# Nanobody replacements against an archaeal bacterioopsin activator/sensor histidine kinase

Target, possibly a single domain of the protein: MTLRRDVLAAIDADRGAFRTRVSALIDEHDIDAVSVPTESDSPAVSAPAASDHPADRTEREAVLVDRVRALDDFPLGLTLTGPAYRDTPVVYVNRWFREWTGYALDELRGRNPRLFQAPDADADARADFREALSTWSTVTVELRNRRRDGTPFASRVSLRPLFGDAGTVTHWIAAQEPEPL

Starting nanobody: QVQLVESGGGSVQAGGSLRLSCAASGRFLFALTVAWFRQAPGKERENVAVIRAFRDSTYYAESVKGRFTISRDNAKNTVYLQMNSLKPEDTAVYYCAATFRIYRNFNAPEKYSYWGQGTQVTVSS

The site on the target has an acidic stretch around Asp27, Asp30 and Asp32, with Asp73 and Pro75 in another loop. It also takes in helical Trp96, Glu99 and Trp100, strand residues Arg147, Thr151, Phe153 and Glu177, and Pro180 near the chain's end.

Every structure and outcome here is computed, and none has been measured. Numbering is sequential along each chain and follows no antibody scheme. Replacements are always in the nanobody, and each variant is compared with the working design, the best so far.

## R55D and F100R

Problem: What happens with R55D in CDR2 and F100R in CDR3?

Solution: The variant is a far poorer predicted binder, with no reliable placement on the target, so the starting design stays. Binder Arg55 had formed a salt bridge with target Asp73, which an aspartate would tend to repel. Binder Phe100 had rested on target Trp100 and Pro180, a nonpolar surface probably ill suited to a charge. Either replacement could be responsible.

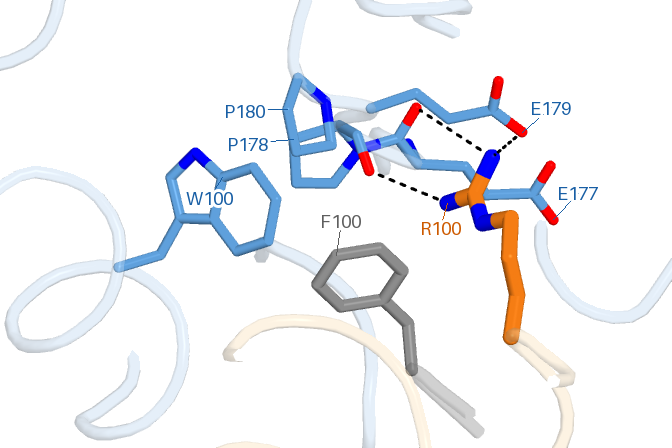
F100R near target Trp100 and Pro180, with the old side chain gray, the new one orange and target residues blue. These views use one predicted model apiece and draw its polar contacts as dashes; some don't hold up in repeat predictions, and the text doesn't count them.

## F106K

Problem: How does F106K in CDR3 fare?

Solution: It comes out ahead in the prediction and becomes the working design. Phe106 had no consistent contact, whereas the lysine forms a salt bridge with target Asp32. Binder Arg104 also settles against target Asp30. A positive charge facing this acidic loop plausibly explains the gain.

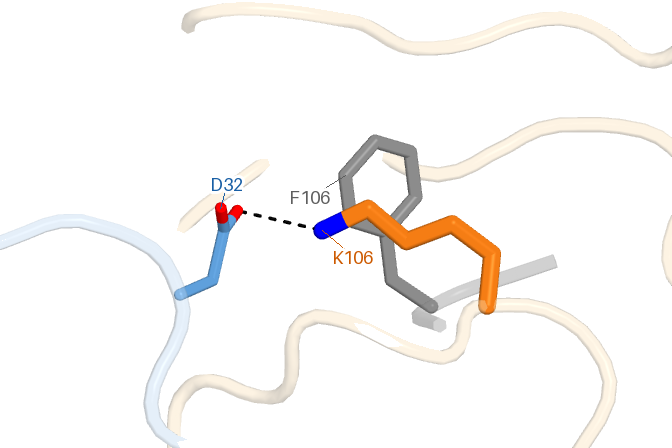
F106K beside target Asp32.

## P109L

Problem: What does P109L in CDR3 do?

Solution: Predicted binding is about the same, and Pro109 stays. Neither proline nor leucine makes lasting contact with the target.

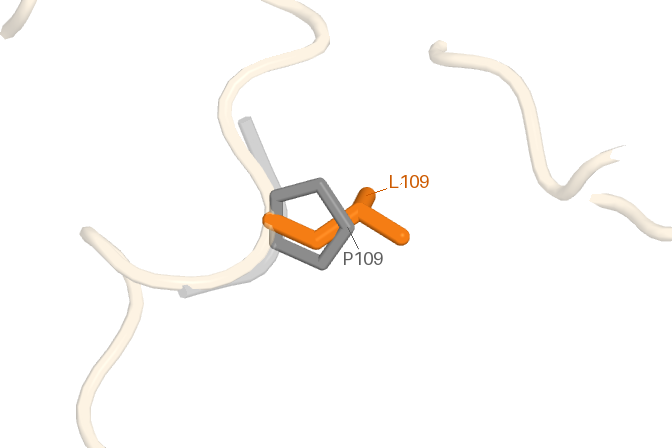
P109L, with no target residue near enough to draw.

## F28H

Problem: What follows from F28H in CDR1?

Solution: The variant falls far behind in the prediction, has no dependable pose and is dropped. Phe28 lies against target Trp100, Arg147, Thr151 and Pro180. Histidine is also aromatic, but it is smaller and more polar, and probably covers this patch less well.

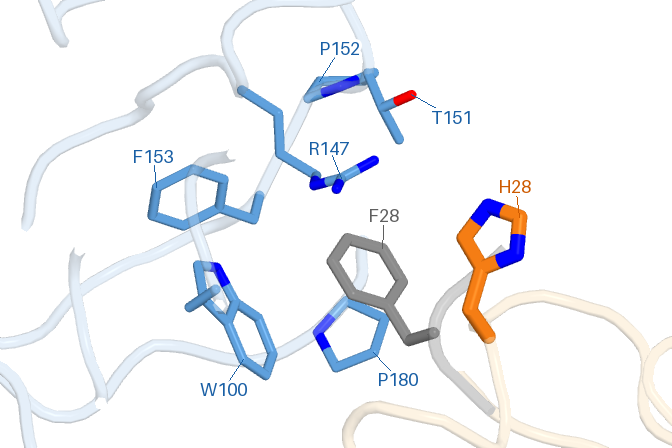
F28H laid onto the earlier pose, near target Trp100, Arg147, Thr151, Phe153 and Pro180.

## R52I and I102P

Problem: How do R52I in CDR2 and I102P in CDR3 perform together?

Solution: They give a better predicted binder, and both join the working design. Binder position 52 only grazes target Asp32, before and after. Pro102 keeps the isoleucine's packing and backbone hydrogen bond with Asp32 and also reaches target Pro75. Its ring may stiffen the loop in a useful shape, though neither replacement is tested alone.

Binder Arg55 loses its salt bridge with target Asp73, along with a potentially repulsive approach to target Arg95. Binder Arg104 stops packing against target Asp30.

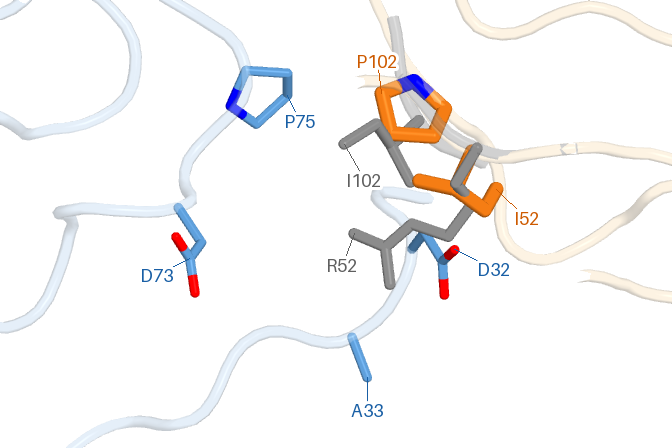
I102P and R52I, with target Asp32, Ala33, Asp73 and Pro75.

## P102I, Y103S and N105S

Problem: What is the effect of P102I, Y103S and N105S, all in CDR3?

Solution: Predicted binding is far poorer, no credible pose emerges, and none is kept. Binder Pro102 had touched target Asp32 and Pro75, Tyr103 had leaned on target Asp30, and Asn105 had a backbone hydrogen bond to that same aspartate. Earlier designs tolerated Ile102, so the serines may have loosened the loop, but the causes cannot be separated.

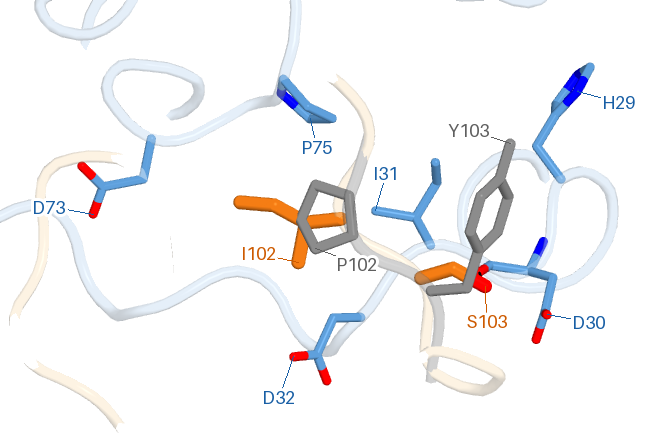
P102I and Y103S, with target His29 through Asp32, Asp73 and Pro75.

## D56S

Problem: What does D56S in CDR2 do?

Solution: The prediction hardly moves, and Asp56 remains. Neither side chain steadily engages the target, so the charge here seems to matter little.

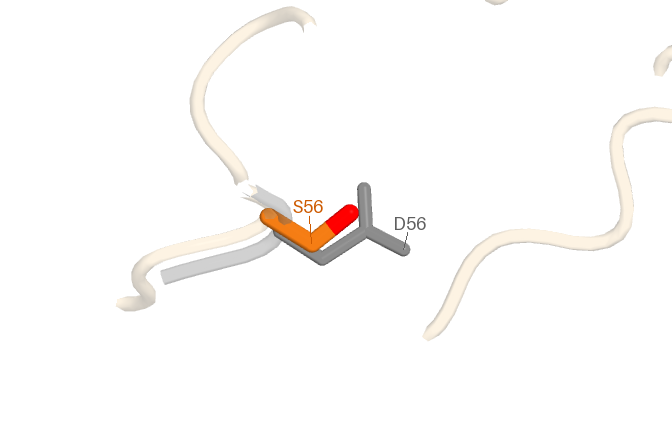
D56S, with no target residue within drawing range.

## F28R

Problem: How does F28R in CDR1 fare?

Solution: This is a far poorer predicted binder that cannot be placed with confidence, so Phe28 stays. The phenyl ring had covered target Trp100, Arg147, Thr151, Phe153 and Pro180. Arginine trades that ring for a flexible chain and would bring a positive charge near Arg147. Taken with histidine, this suggests a need for a broad, largely nonpolar face.

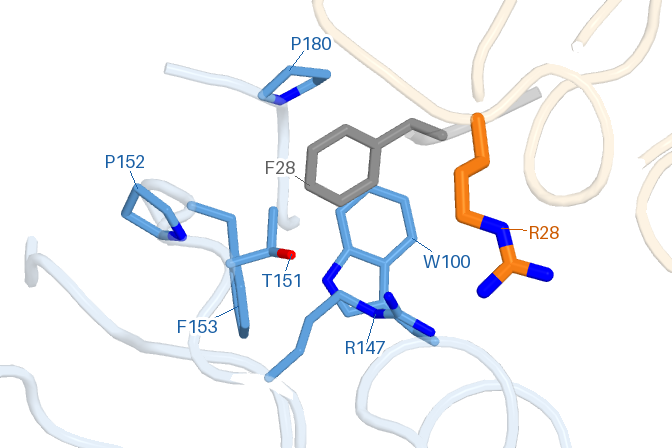
F28R superposed on the earlier pose, near target Trp100, Arg147, Thr151, Phe153 and Pro180.

## F100Y and Y114F

Problem: What happens with F100Y and Y114F in CDR3?

Solution: The pair comes out far behind in the prediction and is discarded. Binder Tyr100 still lies on target Trp100 and Pro180. Binder position 114 loses a faint touch with target Glu179, and binder Gln1 loses its backbone hydrogen bond with target Leu181. Burying the new hydroxyl could be costly, but these modest contact changes do not clearly explain so large a drop.

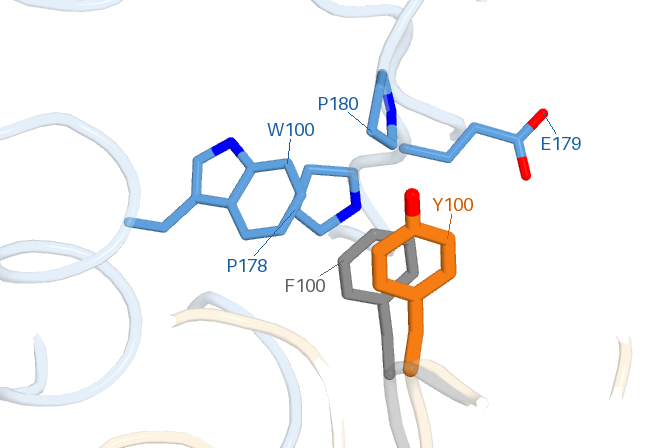
F100Y beside target Trp100, Pro178, Glu179 and Pro180.

## F54Y

Problem: What follows from F54Y in CDR2?

Solution: The variant is about level in the prediction, and Phe54 is retained. Tyrosine keeps the packing on target Trp96 and Glu99 and adds a hydrogen bond to the Trp96 backbone. Binder Phe30, Arg55 and Arg104 also gain contacts with target Glu99, Asp73 and Asp30, respectively. More contacts need not help, perhaps because polar groups give up water to make them.

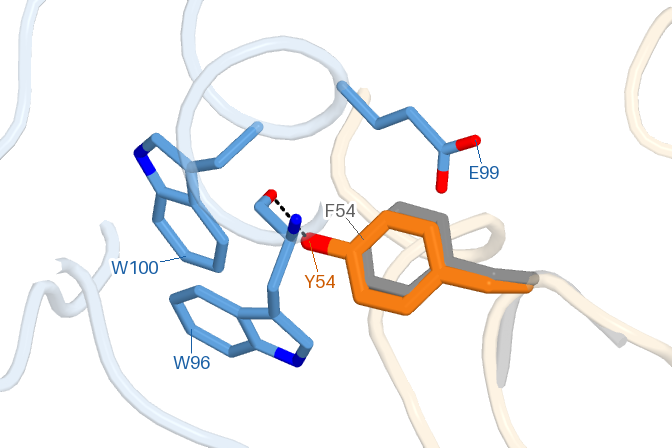
F54Y with target Trp96, Glu99 and Trp100.

## F100L and R104Y

Problem: How do F100L and R104Y in CDR3 perform?

Solution: They make a far poorer predicted binder with no trustworthy pose, and both are set aside. Binder Arg104 had formed salt bridges with target Asp27 and Asp30, hydrogen-bonded to the backbones of Ile26 and Asp30, and packed against Ile31 and Asp32. Tyrosine cannot supply that charge. Leucine, meanwhile, removes the flat ring lying on target Trp100 and Pro180. Both losses may contribute.

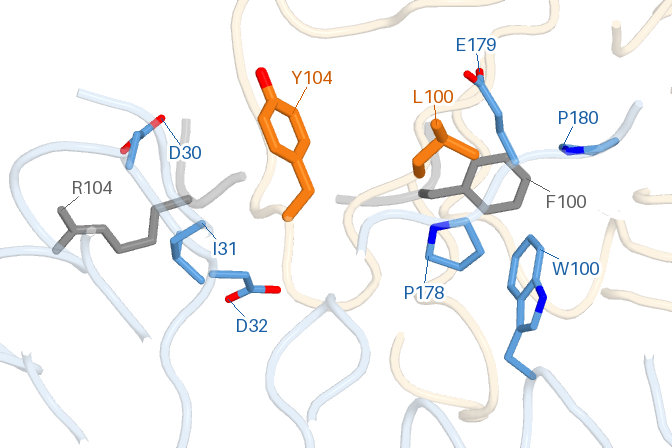
R104Y and F100L laid onto the earlier pose, with target Asp30, Ile31, Asp32, Trp100 and Pro180.

## P109L with Ile52 and Pro102 in place

Problem: What does P109L do in the present working design?

Solution: This time it comes out ahead in the prediction and is carried forward. Position 109 still has no steady target contact, although binder Arg104 again packs against target Asp30. An indirect effect on CDR3 shape is possible, but the contacts do not explain why the two attempts differ.

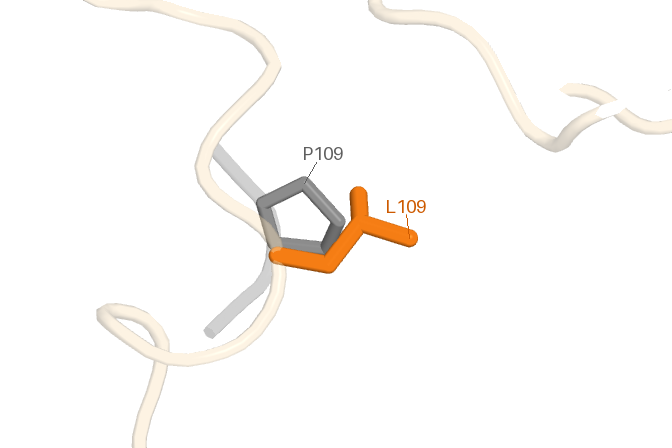
P109L, with no target residue close enough to show.

## R27K, F28W and Y103P

Problem: What is the result of R27K and F28W in CDR1 with Y103P in CDR3?

Solution: The variant is a better predicted binder and becomes the working design. Binder Trp28 keeps the contacts with target Trp100, Arg147, Thr151 and Pro180 and adds Phe153, which Phe28 reached only in some designs. This fits a preference for a broad ring. Lys27 gives up the arginine's salt bridge with target Asp149, and Pro103 only brushes target Asp30 and Asp32, where tyrosine had packed on Asp30.

Binder Arg104 trades its salt bridge with target Asp30 for a backbone hydrogen bond and gains packing on Ile26. Binder Lys111 hydrogen-bonds to the target His29 backbone, while binder Arg101 leaves target Leu3. The credit belongs to the replacements as a group.

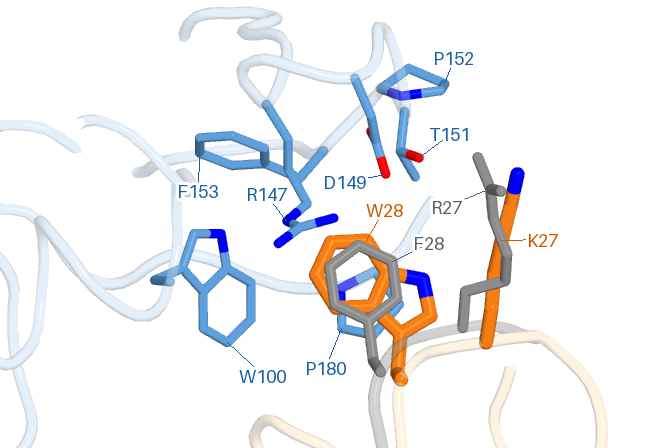
F28W and R27K, with target Trp100, Arg147, Asp149, Thr151, Phe153 and Pro180.

## Y59R

Problem: How does Y59R in CDR2 fare?

Solution: Predicted binding is essentially unchanged, so Tyr59 stays. Its hydrogen bond to target Asp32 becomes a salt bridge, but binder Lys106 loses its own bridge to that residue, suggesting that they compete. Binder Arg55 regains target Asp73 while approaching the like-charged Arg95.

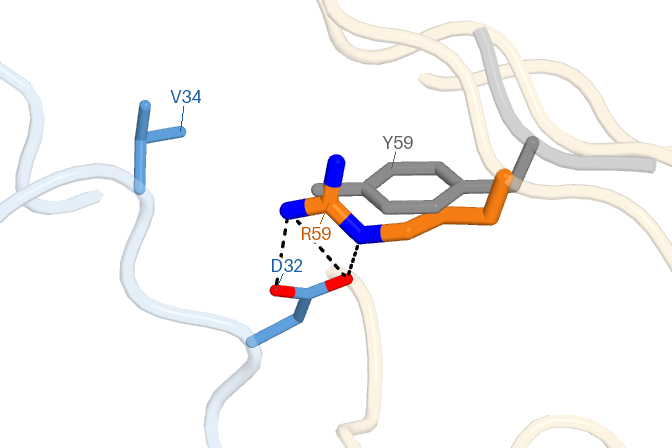
Y59R near target Asp32 and Val34.

## F30G

Problem: What does F30G in CDR1 do?

Solution: It lands far behind in the prediction and is not kept. Phe30 had rested against target Arg147, and glycine makes no steady contact. Binder Arg104 also loses packing on target Ile26, Ile31 and Asp32, although binder Arg55 pairs with target Asp73. Removing the ring and making CDR1 more flexible may unsettle the wider interface.

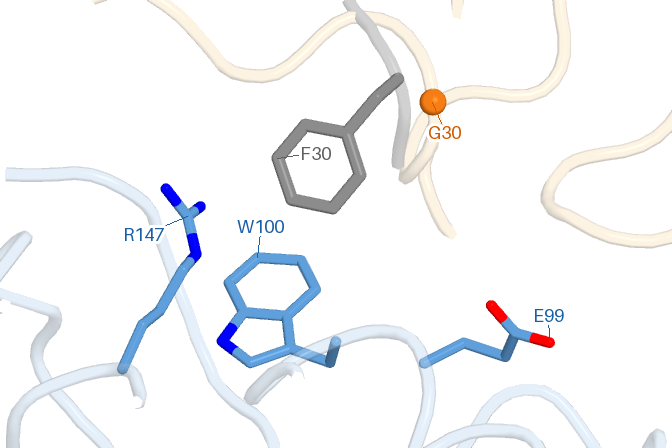
F30G with target Glu99, Trp100 and Arg147.

## The final design and the target's preferences

The best design overall: QVQLVESGGGSVQAGGSLRLSCAASGKWLFALTVAWFRQAPGKERENVAVIIAFRDSTYYAESVKGRFTISRDNAKNTVYLQMNSLKPEDTAVYYCAATFRPPRNKNALEKYSYWGQGTQVTVSS

It carries R27K, F28W, R52I, I102P, Y103P, F106K and P109L. It is a far better predicted binder than the start, with a confidently modelled interface.

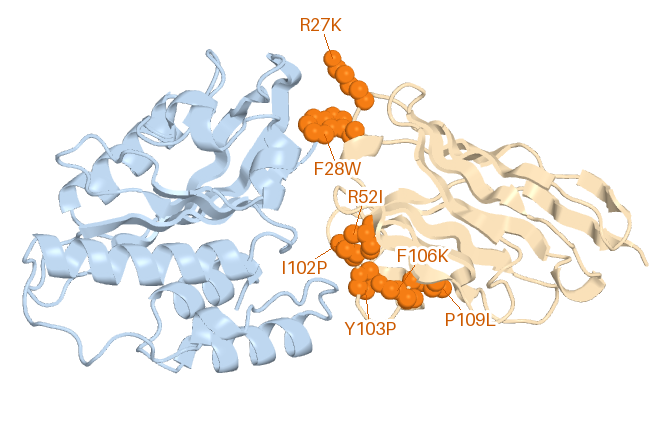
The final complex, with the target pale blue, the binder pale orange and side chains that differ from the start as orange spheres.

Around target Trp100 and Arg147, the predictions favor large aromatic side chains: tryptophan or phenylalanine at binder position 28, and phenylalanine at 30 and 100. Binder position 54 takes phenylalanine or tyrosine against target Trp96 and Glu99.

Along the acidic stretch, they favor positive charge and backbone hydrogen bonds. Binder Arg104 pairs with target Asp27 and Lys106 with Asp32, while Pro102, Arg104 and Asn105 hydrogen-bond to the target loop. Another positive residue aimed at Asp32 brings no predicted gain.

The predictions argue against histidine or arginine at binder position 28 and glycine at 30. Replacing binder Phe100 or Arg104, or putting serines at 103 and 105, also looks risky, although those replacements are tested only alongside others.